# Side-chain swaps in a nanobody designed against deoxyribose-phosphate aldolase

Target, deoxyribose-phosphate aldolase: MPIEKEVLKEIAKIIDHTNIRKDATEEDIKKTCREAKKYGFRGVCVNPQWVKLVKKELEGTDIKVVCLVDPPIGDSPHSKRIKICQKAKKDGTDNLDVVINIPDVKHERWEKILRDLKEICQVLPTKVIIGSGYLTDEEIVRASQIVKKAGAFCVKTATEKDPLEHRELKEKFYHLKLMREGAPGLLVKAAGGIRTLSDAKEAIKAGADIIGTSSGVEIIEENLKHKVQYETLNRQS

Starting nanobody (VHH): QVQLVESGGGLVQAGGSLRLSCAASGFTVDDYVMYWYRQAPGKEREWVAAIANDDKSTEYADSVKGRFTISRDNAKNTVYLQMNSLKPEDTAVYYCYVNLDDDYWGQGTQVTVSA

Computed backbone of the complex, before any changes:
């Protein structure tokens, strides 16, 4: 059995296939859902207004509905954050991907952060986005400790946009090590700038348990293109 | 007032199964996300599984996915962890947990998996 096909199936099972574009249409979201079903992705990650549609489109599958909450820096009031989470639950999301209040991290308001996140984690199983590209190494470890204490099951690097999106994936992968240090036993999700099969493999090697990407199809199909080229060359020789 | 009492632990050979129970009092389990954690000797307590109050939304640590199943019986106000295909590395004290107005932990139940 080809080992590469088994590796791609395993990578697909840890991808939260993402469409959080502000200009996304209903057809764009339906396409994201069709792609998730076709490739067997772990989940579909969308903005709150799309949760009900995604729930309907994924009915009858085991694919997770994932709702992004309060990007990019998590600074909405707690009451608004909770209302968004509760509505997403009512609309059928399976997970919340909520952004930590990054300004509160910078001001060391750890008790406030913990109280906010504890209540959110009681709504649904929650991944907390720490926005690692905004944080120092010490802040990443400390935020991850708070995420674990709050009852999240996963700590996540970023949304699709953060200060490191366009520069250094290696630095983001190093952040995964710090997140594991701060939240031992939790799952770690890598997101932001993961576009190729090589990127996905590096994230996994660096310790990612889940990958968030809008490029899920490209990642999986990259290897299929290489296989087709190899088989074509062999037949011609 | 709020109490979580785990039971069902024991000694089992690798490949075996156990079902843990967490009997809750002082609140209703169907209103909250309920959790299982475990702590191996010399290690930090680690998350194992979570179940939302709709019984559909479950999550598992990667090390137990496909082998463990969290569930609840609302009539008995009890949460379960069905553990199949047990491995020596599953040896730990298993804790039930809920976050209400404070953190509430059970006393724990020992699971020992021999080779």
């Amino acid at each position: 059995m080809p080992i590469e096909k088994e590796v791609l199936k395993e990578i697909a099972k840890i991808i939260d296939h993402t469409n959080i574009r502000k200009d996304a249409t209903e057809e764009d979201i339906k396409k994201t859902c069709r792609e998730a079903k076709k490739y067997g992705f772990r989940g579909v990650c969308v903005n709150p207004q799309w949760v009900k549609l995604v729930k309907k489109e994924l009915e009858g599958t085991d694919i997770k509905v994932v709702c992004l909450v309060d990007p990019p820096i998590g600074d909405s009031p707690h009451s608004k954050r909770i209302k968004i989470c509760q509505k997403a639950k009512k609309d059928g999301t399976d997970n919340l991907d909520v952004v930590i209040n990054i300004p509160d991290v910078k001001h060391e308001r750890w008790e406030k952060i913990l109280r906010d996140l504890k209540e959110i984690c009681q709504v649904l199983p929650t991944k907390v986005i720490i926005g690692s590209g905004y944080l120092t190494d010490e802040e990443i470890v400390r935020a991850s400790q708070i995420v674990k204490k709050a009852g999240a099951f996963c700590v996540k690097t970023a949304t699709e946009k953060d200060p490191l999106e366009h520069r250094e994936l290696k630095e983001k992968f190093y952040h995964l090590k710090l997140m594991r240090e701060g939240a031992p036993g939790l799952l770690v999700k890598a997101a932001g700038g993961i576009r190729t099969l090589s990127d996905a493999k590096e994230a996994i090697k660096a310790g990612a348990d889940i990958i968030g990407t809008s490029s899920g199809v490209e990642i999986i199909e990259e290897n299929l293109k290489h296989k087709v080229q190899y088989e074509t060359l062999n037949r011609q020789s | 007032q709020v109490q979580l009492v785990e039971s069902g632990g024991g000694l089992v050979q690798a490949g075996g199964s156990l079902r843990l129970s967490c009997a809750a009092s002082g609140f209703t389990v169907d209103d909250y996300v309920m959790y299982w954690y475990r702590q191996a000797p010399g290690k930090e307590r680690e998350w194992v599984a979570a179940i939302a109050n709709d019984d559909k939304s479950t999550e598992y640590a990667d090390s137990v996915k496909g082998r463990f199943t969290i569930s609840r019986d609302n009539a008995k106000n009890t949460v379960y962890l069905q553990m199949n295909s047990l491995k020596p590395e599953d040896t730990a004290v298993y804790y039930c947990y809920v976050n209400l107005d404070d953190d509430y932990w059970g006393q724990g139940t020992q699971v020992t998996v021999s080779a």

The site combines target helix residues, including K89, K118, Q122 and K149, with strand residues K64, N95, F153 and L187 and loop residues such as R42, L124 and P125. It offers hydrophobic patches among many basic side chains. Numbering runs sequentially along each chain and follows no antibody scheme.

In the starting complex, the binder's CDR1 lies against target Q122 and L124, CDR2 meets P125, R42 and K64, and CDR3 reaches K118. Binder framework residue W47 rests on target F153 and L187.

All structures and binding effects described here are computed, not measured. Each round makes one swap in the template, the best design so far, which is initially the starting nanobody.

## Round 1: V33N

Modelling of V33N against the target places it far below the template. In CDR1, V33 sits against target Q122 and L124 and hydrogen bonds to Q122 through its backbone. Asparagine is similar in size but polar, which probably suits the leucine surface poorly. The variant has no reliable pose, and valine stays.

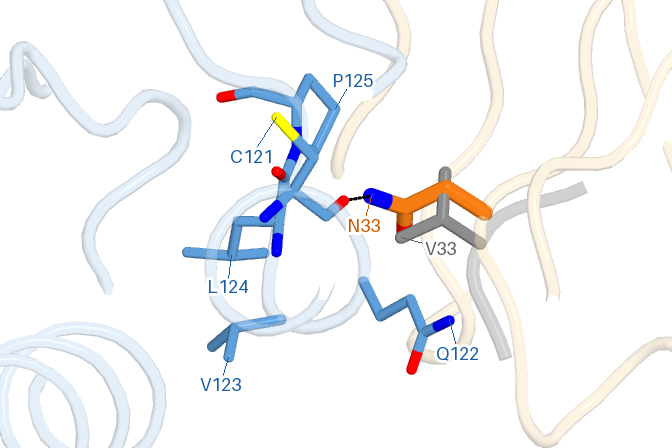
V33N is shown with the old side chain in gray, the new one in orange and target residues, including Q122, L124 and P125, in blue. In every panel, a dashed line is a polar contact in that particular model; the discussion ignores those that don't recur across predictions.

## Round 2: D101S

With D101S, the predicted affinity of the binder for the target falls. D101 in CDR3 has no stable target contact, and the serine variant cannot be placed with confidence, so contacts do not explain the loss. The aspartate, which is kept, may support the loop's shape or complement the basic site.

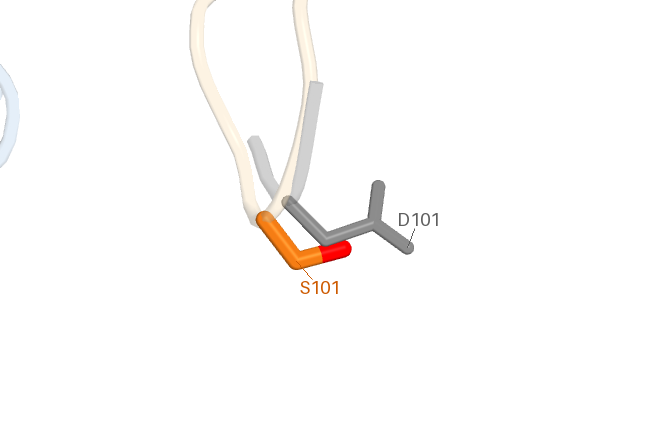
D101S is shown with no target residue near enough to draw.

## Round 3: D103Q

Once D103Q is made, the modelled interaction with the target is undermined. In CDR3, D103 forms a salt bridge with target K118. Glutamine can still hydrogen bond but carries no charge, so lost attraction to the lysine is a plausible cause. The variant's position is uncertain, and the template is unchanged.

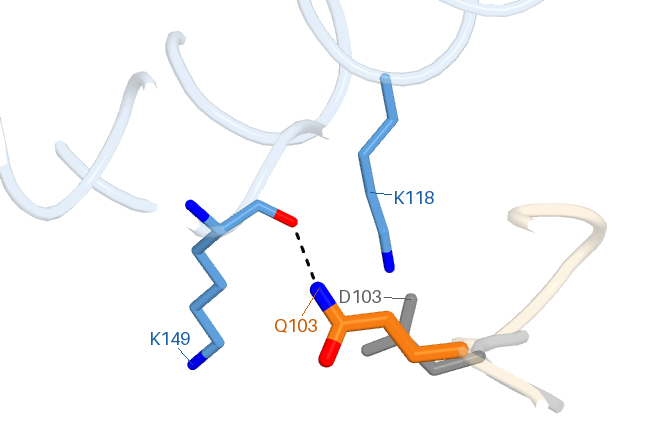
D103Q is shown beside target K118 and K149.

## Round 4: S57W

Relative to the template, S57W is predicted to bind far worse. The small CDR2 serine only grazes target T93, D94, L124 and P125. No dependable pose emerges with tryptophan, whose indole ring may be too large for the space these residues leave. Serine is retained.

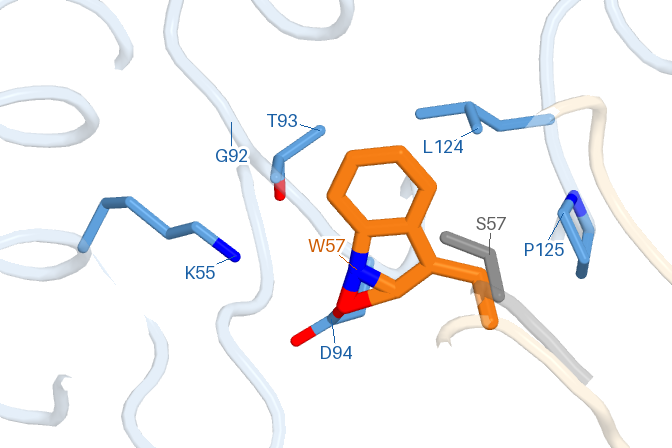
S57W is shown among target residues including T93, D94, L124 and P125.

## Round 5: E59W

For E59W, the computed consequence is that binding worsens greatly. E59 in CDR2 forms salt bridges with target R42 and K64, hydrogen bonds to N95 and lies against P125 and F153. Tryptophan adds bulk and removes the carboxylate that pairs with the basic residues, and either change could explain the loss. The variant finds no clear placement and is set aside.

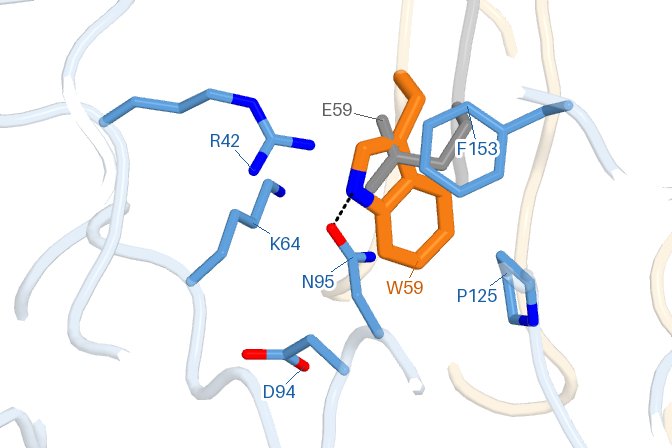
E59W is shown with target residues including R42, K64, N95 and F153.

## Round 6: D103E

Modelling of D103E places it about level with the template. The CDR3 salt bridge to target K118 gives way to glancing contact with K118 and K149. Since glutamate is tolerated where glutamine is not, negative charge near these lysines seems to matter more than that particular bridge. The template keeps D103.

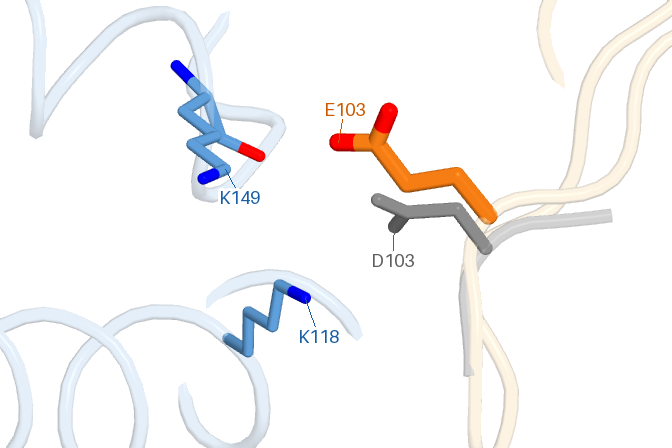
D103E is shown beside target K118 and K149.

## Round 7: K56Q

With K56Q, predicted affinity falls sharply. K56 lies in CDR2 and makes no persistent contact with the target. Glutamine shortens the side chain and removes its positive charge, and the resulting complex is poorly defined. The contacts offer no explanation, and lysine stays.

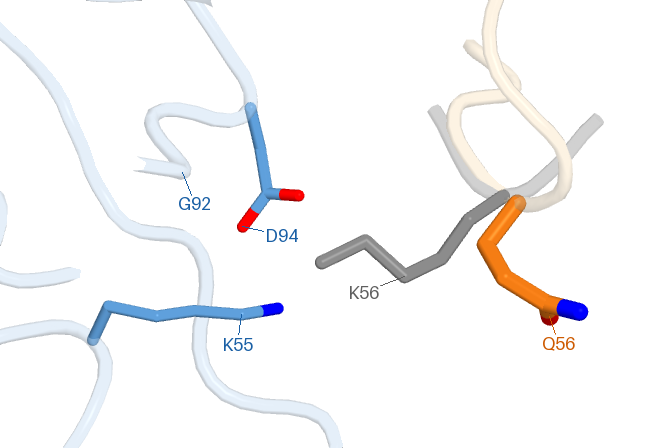
K56Q is overlaid on the earlier design's pose, near target K55, G92 and D94.

## Round 8: K56Y

Once K56Y is made, the computed interaction is severely weakened. An aromatic ring at this CDR2 position also yields no trustworthy pose and is not adopted. Both replacements remove a positive charge, so binder K56 may act at a distance, perhaps toward target D94 or the aspartates of its own loop, although no contact establishes this.

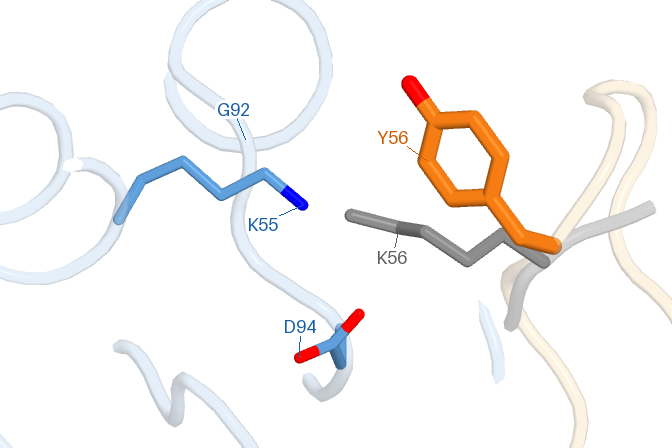
K56Y is shown near target K55, G92 and D94.

## Round 9: A52D

Relative to the template, A52D is expected to bind much more weakly. The methyl group of A52 in CDR2 rests on target P125. Aspartate would bring a charge against this nonpolar ring, probably shedding water without gaining a partner. Its own contacts cannot be assigned, and the swap is dropped.

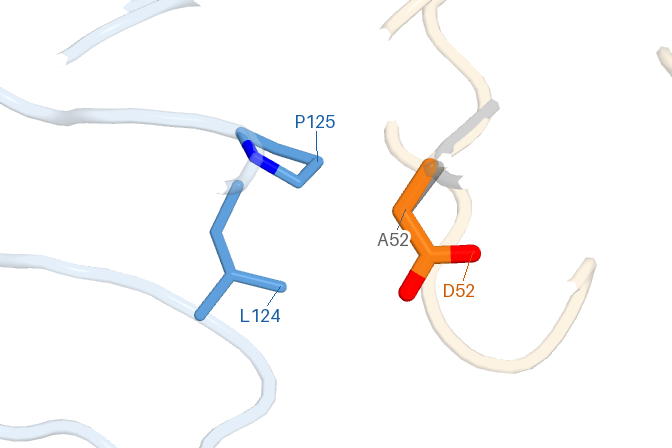
A52D is shown beside target L124 and P125.

## Round 10: A52W

The predicted consequence of A52W is a large loss of binding. Tryptophan is hydrophobic, as target P125 is, yet this variant also lacks a credible pose. Taken with A52D, the result suggests a tight space that admits a methyl group but neither larger side chain. Alanine remains.

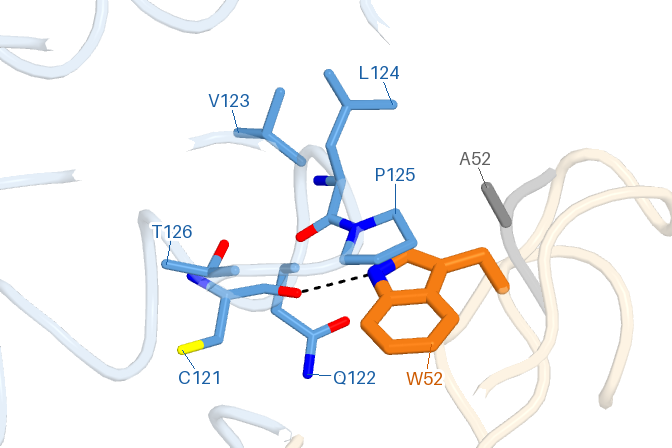
A52W is shown with the target segment from C121 to T126.

## Round 11: Y97Q

Computation places Y97Q far below the template. Y97, at the base of CDR3, only brushes target K149, and the glutamine variant has no settled position. So light a contact hardly accounts for the loss. The ring, which is kept, may instead help to hold the nanobody's binding face in shape.

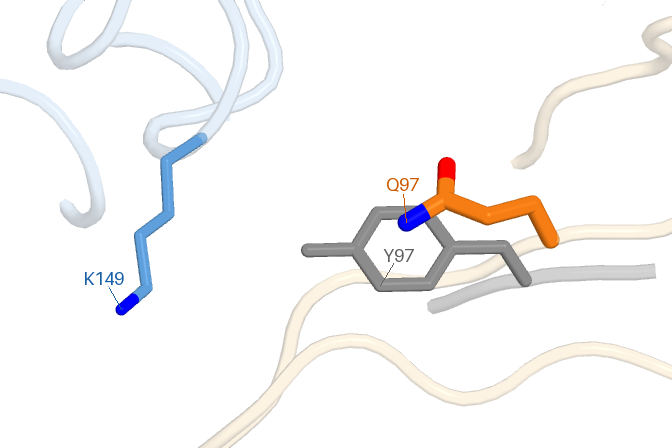
Y97Q is shown beside target K149.

## Round 12: Y32K

With Y32K, the predicted affinity of the binder rises. Y32 in CDR1 lies against target Q122, whereas K32 only just reaches it. The ring's contact thus appears dispensable, but no new interaction explains the gain. A flexible, well-solvated side chain may simply be easier to accommodate here. Y32K enters the template.

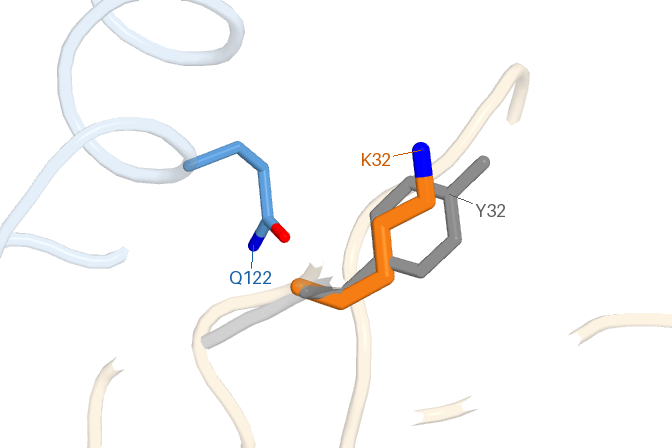
Y32K is shown beside target Q122.

## Round 13: V33Y

Once V33Y is made in the Y32K template, the modelled interaction is badly undermined. Binder V33 still fits against target Q122 and L124, with its backbone hydrogen bonded to Q122. The much larger tyrosine probably prevents this close approach, although the variant's pose is too uncertain to confirm it. Valine is kept.

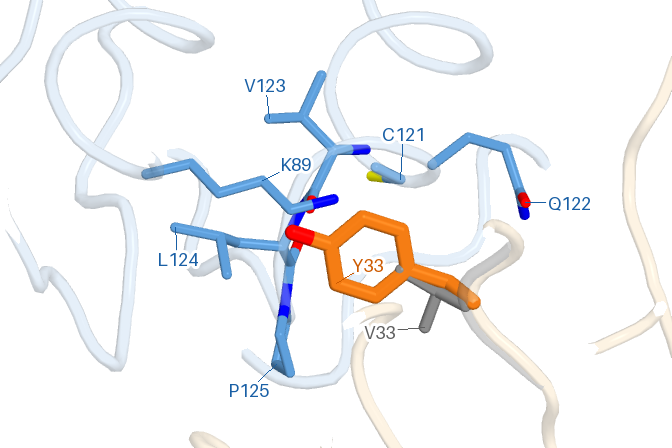
V33Y is overlaid on the earlier design's pose, with target residues including K89, Q122 and L124.

## Round 14: V33N with K32 present

Relative to the template, V33N is predicted to bind far worse, as in round 1. No well-defined arrangement replaces the valine's contacts with target Q122 and L124, so the neighbouring binder K32 does not rescue the swap. The asparagine and tyrosine results together suggest a need for a side chain both compact and nonpolar, and V33 stays.

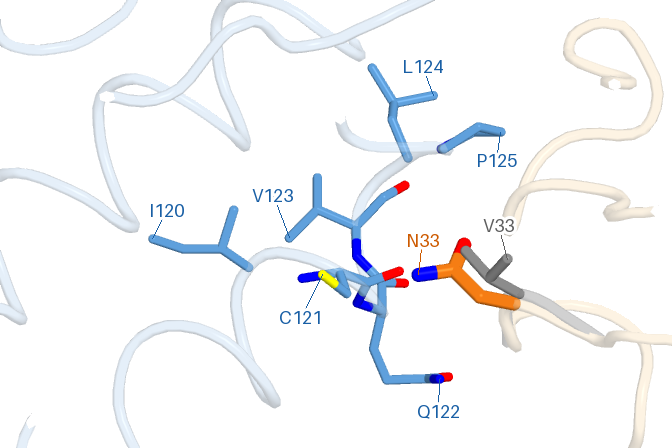
V33N is overlaid on the earlier design's pose, with the target segment from I120 to P125.

## Round 15: Y35T

For Y35T, the computed consequence is that binding improves. Y35 in CDR1 hydrogen bonds to the backbone of target C121 and G151 and leans on G151. Threonine makes no lasting target contact, and the backbone bond from binder V33 to target Q122 also disappears.

These losses do not explain the gain. One possibility is that fitting the bulky ring into the interface costs more than its hydrogen bonds return. Y35T joins Y32K in the template.

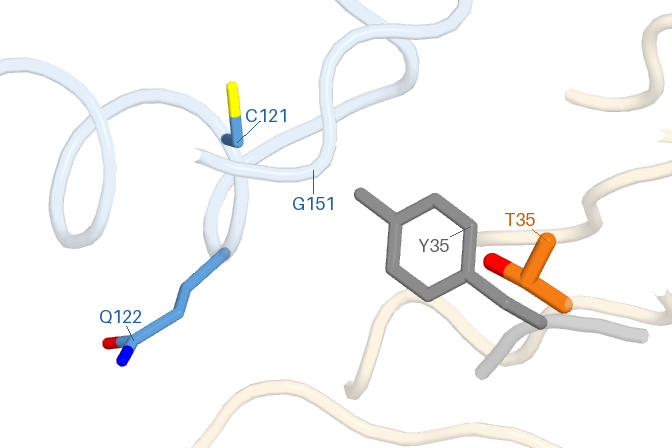
Y35T is shown with target C121, Q122 and G151.

## Round 16: N53W

Modelling of N53W places it below the template. At this stage, N53 in CDR2 only skims target K89 and L124. Tryptophan presses against both, and binder framework residue R45 gains a backbone hydrogen bond to target K148. The added contacts leave the decline unexplained, though the indole may strain the loop or suit the lysine's charged tip less well than an amide. Asparagine is retained.

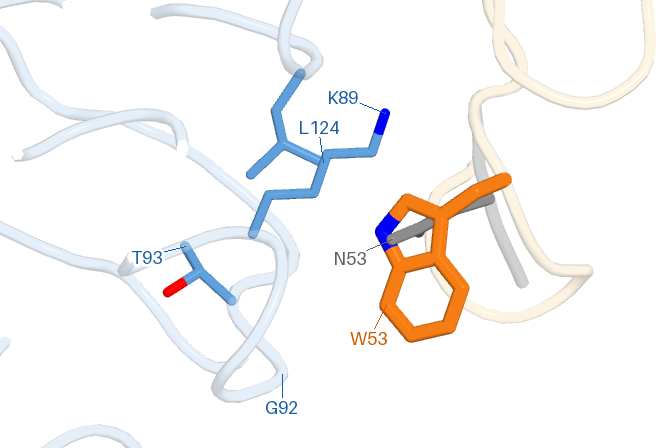
N53W is shown with target K89, G92, T93 and L124.

## Round 17: D103E with K32 and T35 present

With D103E, predicted affinity rises, and the swap is carried forward. The CDR3 residue gives up its salt bridge to target K118 and lies against K149. Binder V33 regains its backbone hydrogen bond to target Q122, binder N99 bonds to the backbone of target K149, and the backbone of binder L100 bonds to target K118.

The longer side chain may let CDR3 settle more closely while keeping its charge. The same swap makes little difference in round 6, so its benefit appears to depend on Y32K, Y35T or both.

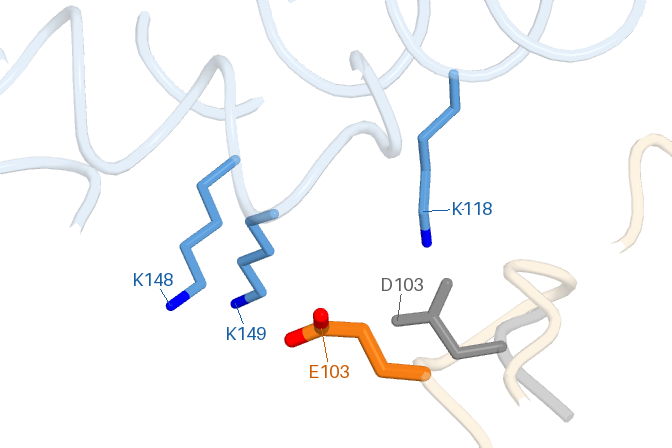
D103E is shown with target K118, K148 and K149.

## The Y32K/Y35T/D103E design

The best design overall carries Y32K/Y35T/D103E. It is predicted to bind far better than the starting nanobody, and its interface is modelled with confidence.

Final nanobody: QVQLVESGGGLVQAGGSLRLSCAASGFTVDDKVMTWYRQAPGKEREWVAAIANDDKSTEYADSVKGRFTISRDNAKNTVYLQMNSLKPEDTAVYYCYVNLDDEYWGQGTQVTVSA

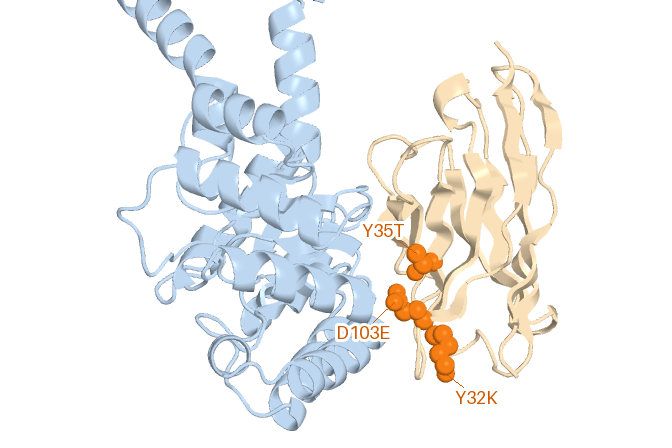
The whole final complex is shown with the target in pale blue, the binder in pale orange and the Y32K/Y35T/D103E side chains as orange spheres.

## What the target asks of a binder

The predictions favor compact nonpolar side chains against the target stretch from Q122 to P125, supplied by binder V33 and A52. They also favor acidic residues facing the basic patches: binder E59 against target R42 and K64, and an acid at binder position 103 near target K118 and K149, preferably glutamate once K32 and T35 are present.

In the final model, binder W47 covers target F153 and L187, while binder residues 99 to 101 form hydrogen bonds, all involving backbone atoms, with target K118, Q122, K149 and A150. Side-chain preferences at binder positions 47, 99 and 100 are untested.

On the binder, the predictions disfavor large aromatics at positions 33, 52, 53, 57 and 59, asparagine at 33, aspartate at 52 and loss of charge at 103. They prefer lysine at 32 and threonine at 35 to the original tyrosines, yet favor keeping K56, Y97 and D101, which have little or no target contact at the start. Close fit and suitable charge appear to serve this site better than added contact alone.